A leucine in one of the target's loops stands out at this site, because both a helix and a strand of the starting binder rest against it. The target is a DUF3859 domain-containing protein from uncultured Tateyamaria sp., and the design is a 76-residue minibinder. All structures and binding effects here are computed, not measured.

Target sequence: MGLRAAMALVLCGSAAQAQSAPDIAAPLFYLTHGINCVPKAGKVVTGQDTVDGEIIQYESKGLPILIQTTRVPAKVGISMMTAFGVHPDTPPGVLTATVTHPPMGAQNTTHQTWQIDIKGGDQKAMGYLLEDTFEEVTGPWVFTLHLEGAAVMRSVFSLVPPDDAPEVMDRCFPDVVPGS

Starting binder: MEIYRVLVIGDGGNVAIVDMTEEELDELYDKAEREAKDDDEFYEVYFDIVADYLEEHGNSLDDIVMMMAIRKSDIQ

Backbone model:
Amino acid sequence: MGLRAAMALVLCGSAAQAQSAPDIAAPLFYLTHGINCVPKAGKVVTGQDTVDGEIIQYESKGLPILIQTTRVPAKVGISMMTAFGVHPDTPPGVLTATVTHPPMGAQNTTHQTWQIDIKGGDQKAMGYLLEDTFEEVTGPWVFTLHLEGAAVMRSVFSLVPPDDAPEVMDRCFPDVVPGS
Amino acid sequence: MEIYRVLVIGDGGNVAIVDMTEEELDELYDKAEREAKDDDEFYEVYFDIVADYLEEHGNSLDDIVMMMAIRKSDIQ
Repeated sequence: MGLRAAMALVLCGSAAQAQSAPDIAAPLFYLTHGINCVPKAGKVVTGQDTVDGEIIQYESKGLPILIQTTRVPAKVGISMMTAFGVHPDTPPGVLTATVTHPPMGAQNTTHQTWQIDIKGGDQKAMGYLLEDTFEEVTGPWVFTLHLEGAAVMRSVFSLVPPDDAPEVMDRCFPDVVPGS
Repeated sequence: MEIYRVLVIGDGGNVAIVDMTEEELDELYDKAEREAKDDDEFYEVYFDIVADYLEEHGNSLDDIVMMMAIRKSDIQ
């Protein structure tokens, strides 16, 4: 079965256009994935007087929302993540995490690698927060985890121009809509 | 009544997931407003209250740095 050419067939008209579920293998298991609309870590949208002027605003009295999609508007303040669990019988180990993305920044960086310690029963998240405008690069962002050289997770997000993800933009940045 | 799936993220990327009603979320927030001495202390108090809530519901999570929620009816 020559599936390499068949896999190049456009599976048109399906609901899978922006909704690629992560591939996750033992000893990991899927918990959730998606994007959220939060300020950068340590920064908040403020409507209150504070020492630093920083308050995190959440939607349900200001909670940041989680949207289960892999279609990501390439806009500062949006993050993407995959959350996974570790089966209870798993001995302590180390995951090699990699994010691969289109060239970004002055050095045309295309990937970063780091380590995640795990043990049985852990629940973890892996993702990326868009913090600066140079990170607003459209295309595939691929997150992988390897355990002892074996691939155990592959999660793909598609960063798109904000105008191509109005559903997410409307939920995350509604202030642009009500006054116009 | 609205039910949310709440993700609570701690230092090191540790995650707790709990389902909460909007009323429960509001109660934890309101408790933090009553107990915090000022706005500077609010989120430290709030995340401590959330950590206590998580522990009461079978979760343990240290050093909370972020929370997010999705309406349970919106989960795919």

That leucine is Leu63. Beside it, binder strand 3 forms backbone hydrogen bonds with target Pro64 and Leu66, while strand 2 pairs with target Gln123 and Ala125. Each mutant carries replacements in the binder and is compared with the template, the best design so far.

## Mutant 1

Q: Is p.Tyr29Trp + p.Tyr43Leu + p.Ala69Lys worth pursuing for binding?

A: Yes, it is predicted to bind better and becomes the template. In helix 1, Trp29 keeps target Lys61 and adds Gly62. Lys69 preserves strand 3's pairing and also reaches target Ile65. Leu43 in helix 2 gives up target Tyr58. The larger side chains at 29 and 69 may bury more surface, but no replacement can be credited alone.

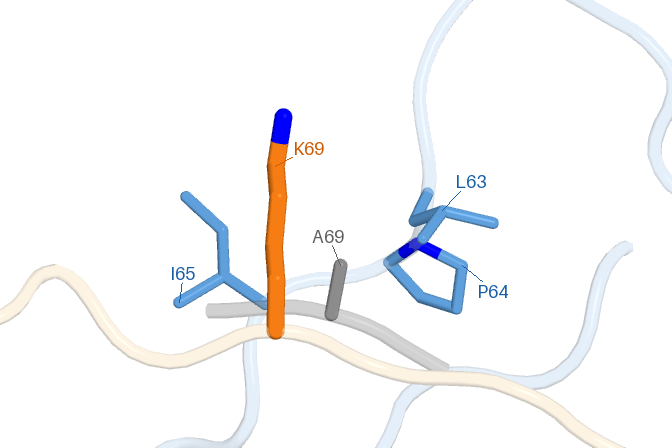
The p.Ala69Lys replacement, old side chain gray and new one orange, with target Leu63, Pro64 and Ile65 in blue. These views use one predicted model apiece and draw its polar contacts as dashes; some don't hold up in repeat predictions, and the text doesn't count them.

## Mutant 2

Q: Does p.Asn14Gly + p.Asp26Glu + p.Ile75Phe bind better or worse than the template?

A: Worse, by prediction. Gly14 in strand 2 lacks the amide that hydrogen-bonds to target Lys124. Glu26 leaves target Lys61, Phe75 drops a faint contact with target Gln68, and the binder shifts. Any of these losses could contribute.

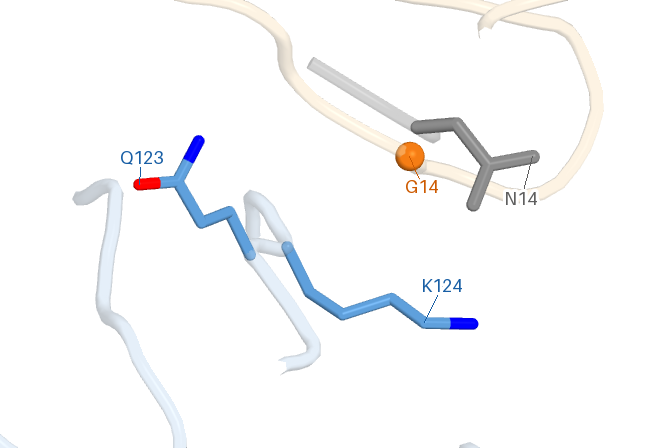
The p.Asn14Gly replacement beside target Gln123 and Lys124.

## Mutant 3

Q: If we swap in p.Val15Asp, does the binder hold on any differently?

A: Yes, its predicted hold is far weaker, with no reliable placement. The template's Val15 in strand 2 lies against target Gln123, Lys124 and Ala125. Aspartate favors strands less, and its charge is probably costly to bury there.

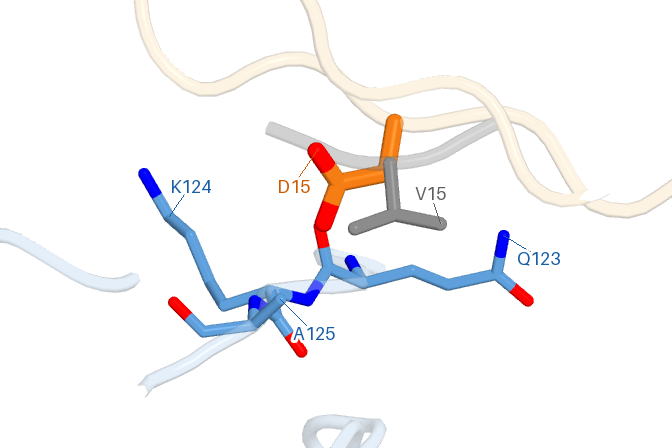
The p.Val15Asp mutant laid onto the template's pose, with target Gln123, Lys124 and Ala125.

## Mutant 4

Q: How is binding affected by p.Asp40Gln + p.Met67Ile + p.Ile70Trp?

A: Very negatively, in the model. In strand 3, Trp70 adds target Thr32 and a hydrogen bond to Gln68, while Ile67 keeps target Leu63. Gln40 stays off the interface. The binder moves, however, and its Val15 loses a hydrogen bond to target Gln123. The bulky indole or the branching at 67 may disturb the fit.

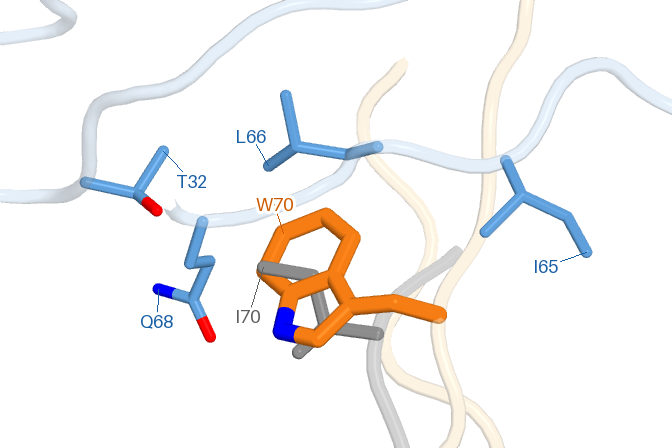
The p.Ile70Trp replacement among target Thr32, Leu66 and Gln68.

## Mutant 5

Q: What would you expect p.Val6Ile + p.Met68Gln + p.Ile70Thr to do to binding strength?

A: Weaken it greatly, according to the prediction. Ile6 in strand 1 gains target Leu63, but the binder's new Gln68 loses target Pro64, and Thr70 only grazes target Leu66. A more polar strand 3 plausibly covers this hydrophobic patch poorly.

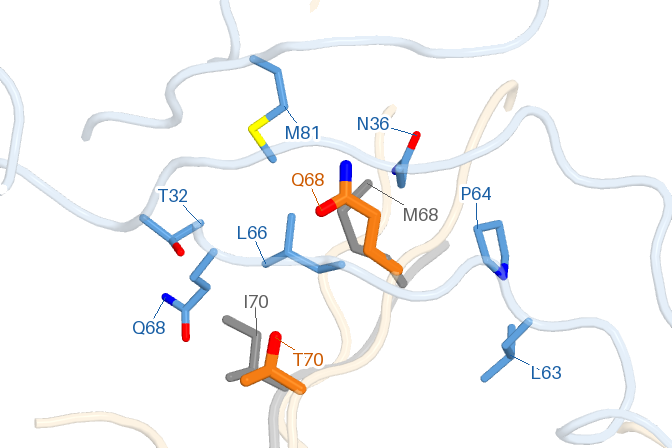
The p.Met68Gln + p.Ile70Thr replacements facing target Asn36, Pro64, Leu66 and Gln68.

## Mutant 6

Q: Is p.Val15Ala worth pursuing?

A: No, predicted binding is far worse, and no dependable complex emerges. Alanine is uncharged but lacks valine's branches, which suggests that position 15 must fill the space against target Gln123 to Ala125, support the strand, or both.

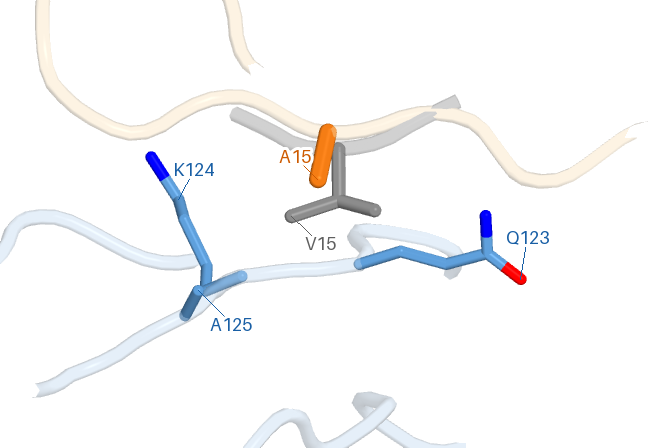
The p.Val15Ala mutant overlaid on the template's pose, beside target Gln123, Lys124 and Ala125.

## Mutant 7

Q: Does p.Met68Glu leave binding better or worse?

A: Far worse, as computed, with the binder's position uncertain. In the template, the flexible, nonpolar Met68 nestles against target Asn36, Pro64 and Leu66. A carboxylate would probably shed water there with no positive partner to compensate.

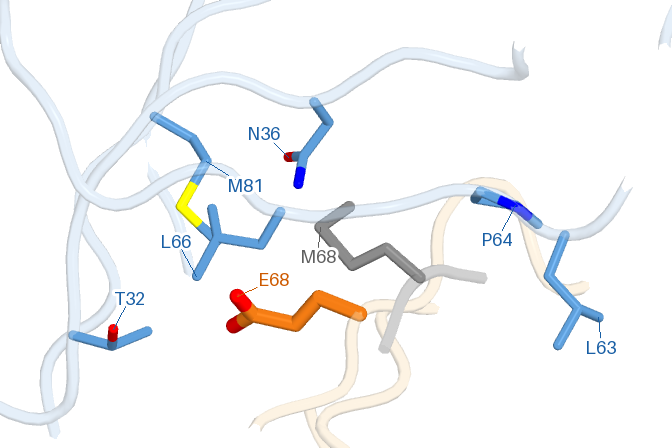
The p.Met68Glu replacement near target Asn36, Pro64 and Leu66.

## Mutant 8

Q: With p.Val15Gln, does the binder's hold change?

A: Yes, the modelled hold weakens sharply, and no trustworthy pose remains. Glutamine offers more bulk than valine beside target Gln123 and Lys124, but it is polar and flexible. Valine's compact, branched, nonpolar shape seems to be what fits.

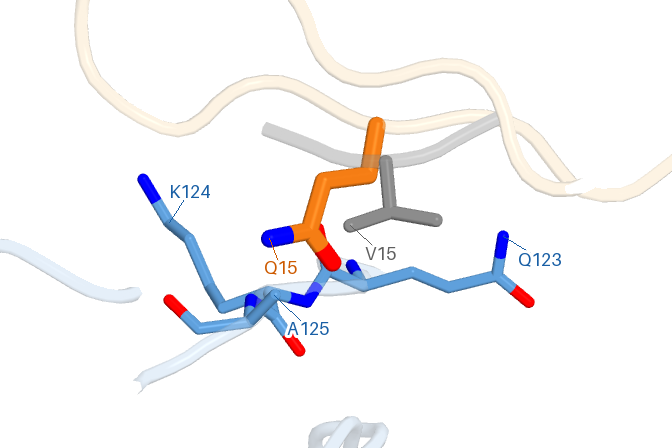
The p.Val15Gln mutant placed in the template's pose, with target Gln123, Lys124 and Ala125.

## Mutant 9

Q: How does p.Gly13Phe affect binding?

A: Positively, by prediction, and this mutant becomes the template. Phe13 keeps the backbone bond to target Ala125, with no steady contact from its ring. Its neighbors gain instead: Gly12 hydrogen-bonds to target Lys124, and Asn14 settles against the same lysine. Replacing a flexible glycine may steady strand 2.

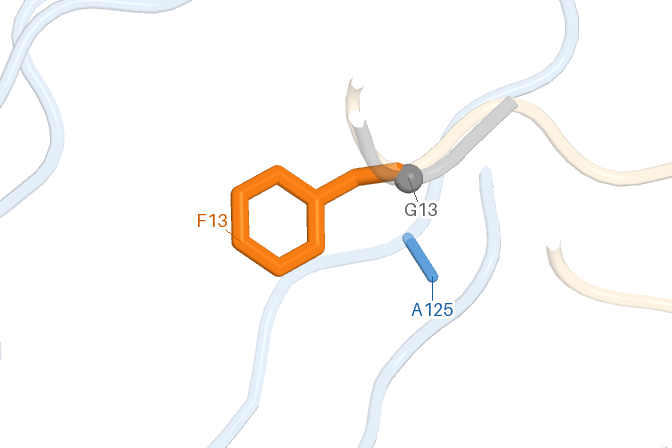
The p.Gly13Phe replacement beside target Ala125.

## Mutant 10

Q: What should we expect from p.Asp11Glu + p.Leu43Tyr + p.Asn59Gln?

A: Much weaker predicted binding. In the current template, Leu43 rests on target Tyr58. Tyr43 loses that contact, and the binder shifts. Positions 11 and 59 have no steady target partner before or after, so the contacts hardly explain so large a drop.

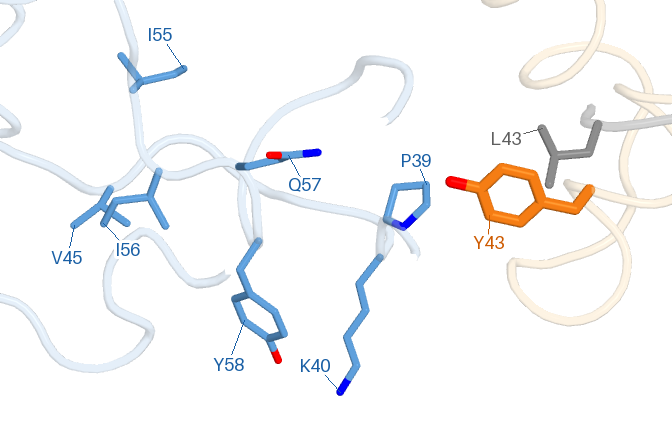
The p.Leu43Tyr replacement with target Val45, Gln57 and Tyr58.

## Mutant 11

Q: Is p.Met67Val worth pursuing for binding?

A: No, it is expected to bind worse. Val67 keeps target Leu63 and adds a backbone hydrogen bond to Tyr58. Yet the binder repositions, losing Asn14's packing against target Lys124 and Gln76's bond to target Gln68. A short, branched side chain may reach Leu63 only at the expense of fit elsewhere.

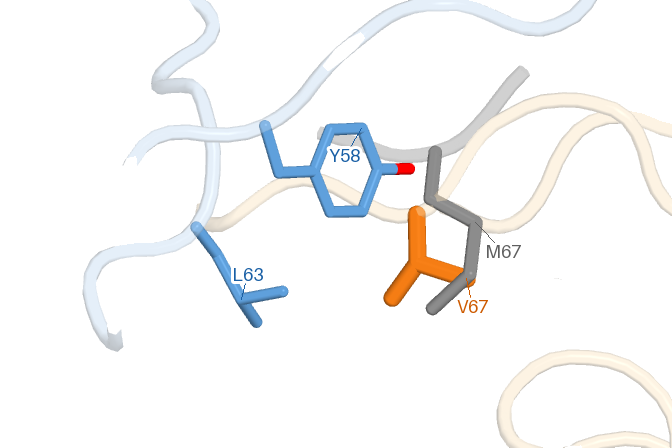
The p.Met67Val replacement near target Tyr58 and Leu63.

## Mutant 12

Q: Is binding better or worse with p.Val15Gln + p.Ile17Phe + p.Gln76Leu?

A: Far worse in the model, which cannot place the binder reliably. In the template, Ile17 meets target Leu31, and Gln76's backbone bonds to target Gln68. Gln15 is already damaging alone, so the other replacements offer no evident rescue and cannot be judged separately.

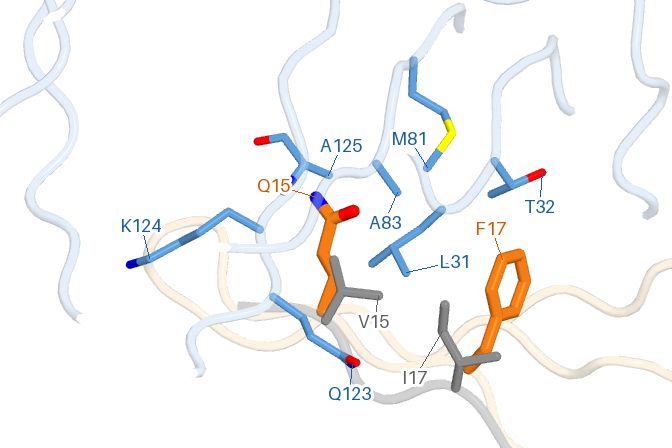
The p.Val15Gln + p.Ile17Phe replacements laid onto the template's pose, with target Leu31, Gln123 and Lys124.

## Mutant 13

Q: If we swap in p.Leu43Tyr alone, does the hold differ?

A: Not really; predicted binding is about the same, and Leu43 stays. Tyr43 trades target Tyr58 for a brush with Gly62, while a shift brings binder Phe13 onto target Trp114 and Ile116, perhaps compensating. Tyrosine alone therefore does not account for mutant 10.

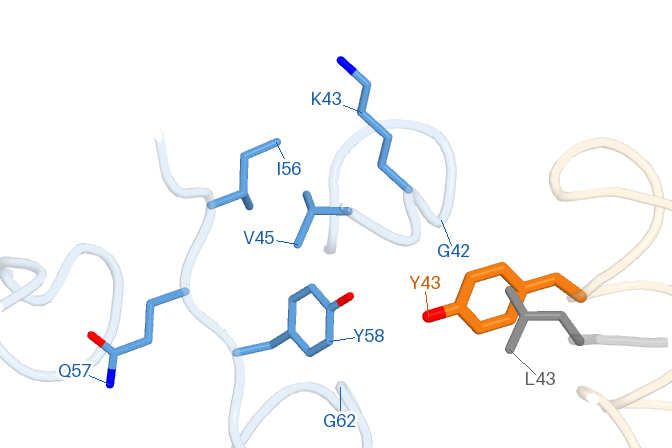
The p.Leu43Tyr replacement with target Gln57, Tyr58 and Gly62.

## Mutant 14

Q: How is binding affected by p.Leu25Lys + p.Leu43Phe + p.Ile70Val?

A: Negatively, as modelled. Lys25 bonds to the backbone of target Lys61, Phe43 spreads across target Ile55, Gln57 and Tyr58, and Val70 keeps isoleucine's partners. But the binder moves, losing packing on target Thr32 from Leu7, on Lys124 from Asn14 and on Leu63 from Tyr46. Those losses may outweigh the gains.

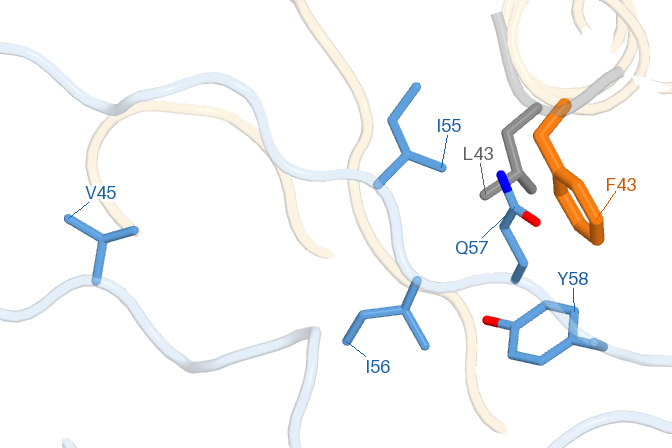
The p.Leu43Phe replacement against target Ile55, Gln57 and Tyr58.

## Mutant 15

Q: What would p.Gly12Ser + p.Leu25Phe + p.Ile70Glu do to binding, if anything?

A: It is expected to weaken it severely, leaving no credible pose. Glu70 puts a charge where isoleucine covers target Leu66 and Gln68, a plausible cause. Ser12 could also disturb the loop that bonds to target Lys124, and Phe25 could crowd target Leu63.

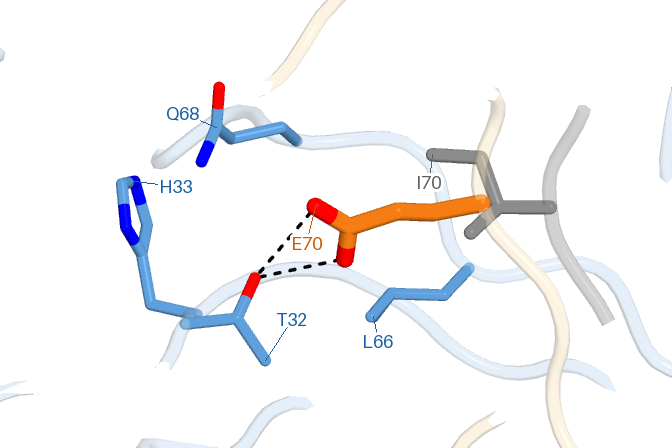
The p.Ile70Glu replacement near target Thr32, Leu66 and Gln68.

## Mutant 16

Q: Is p.Leu25Glu worth taking further?

A: No, computed binding is far worse. Both side chains only skim target Leu63, yet the binder shifts and loses packing on target Thr32, Lys61 and Lys124. The direct contact explains little; leucine may help seat helix 1 in a way that glutamate cannot.

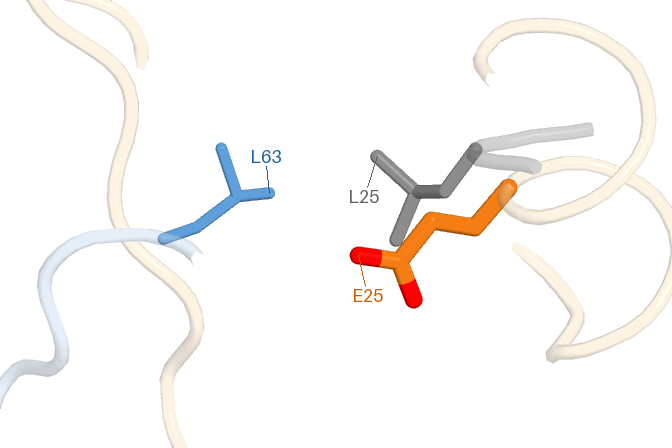
The p.Leu25Glu replacement beside target Leu63.

## Mutant 17

Q: Does p.Val6Met + p.Met66Trp + p.Gln76Tyr bind better or worse than the template?

A: Far worse, by prediction. Met6 stays marginal, while Trp66 in strand 3 engages target Asn36, Val38 and Pro64 more fully than methionine. Terminal Tyr76 exchanges a bond to target Gln68 for contact with target Tyr30. The binder shifts and strand 2 loses contacts, possibly because the larger rings displace it.

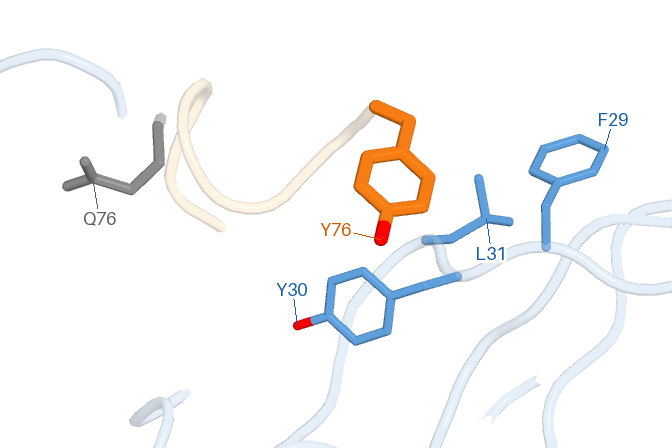
The p.Gln76Tyr replacement, with the template laid onto the new pose, near target Phe29, Tyr30 and Leu31.

## Mutant 18

Q: Does p.Phe13Val + p.Asp39Ser + p.Leu43Asp change the binder's hold?

A: Yes, its predicted hold is much weaker. Val13 keeps the bond to target Ala125 and meets Lys124, although binder Asn14 stops packing there. Ser39 remains peripheral, and Asp43 loses target Tyr58. A charge may suit that aromatic surface poorly, but the effects cannot be separated.

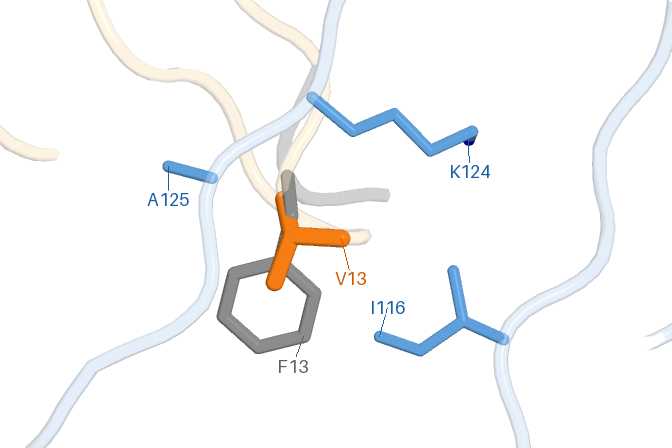
The p.Phe13Val replacement with target Ile116, Lys124 and Ala125.

## What the target wants

The best design is mutant 9, carrying p.Gly13Phe + p.Tyr29Trp + p.Tyr43Leu + p.Ala69Lys. It is predicted to bind far better than the start, with a confidently modelled interface.

Final binder: MEIYRVLVIGDGFNVAIVDMTEEELDELWDKAEREAKDDDEFLEVYFDIVADYLEEHGNSLDDIVMMMKIRKSDIQ

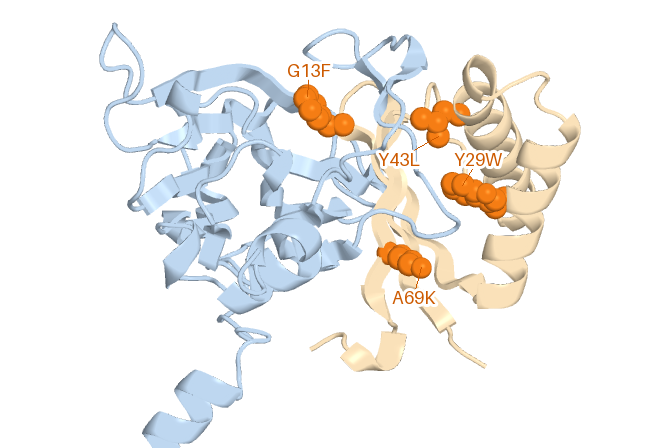
The final complex, target pale blue and binder pale orange, with side chains that differ from the start as orange spheres.

The predictions favor a binder that keeps both strand pairings seated together. Along target Gln123 to Ala125, they favor compact, nonpolar valine at binder position 15, phenylalanine over glycine at 13, and probably a hydrogen-bonding side chain at 14. Along target Leu63 to Gln68, they favor flexible methionines at binder positions 67 and 68. Isoleucine appears to suit 70, though that evidence comes only from combined replacements, as does the support for Lys69 and for Trp29 against the target's Lys61 loop. In the binder's helices, leucine is preferred at 25, while 43 accepts leucine or tyrosine.

The predictions argue against small or polar residues at 15, negative charge at 25 or 68, and short, branched side chains at 67. They also caution against judging a replacement by its new contacts alone, since local gains often come with a shifted binder and losses along strand 2.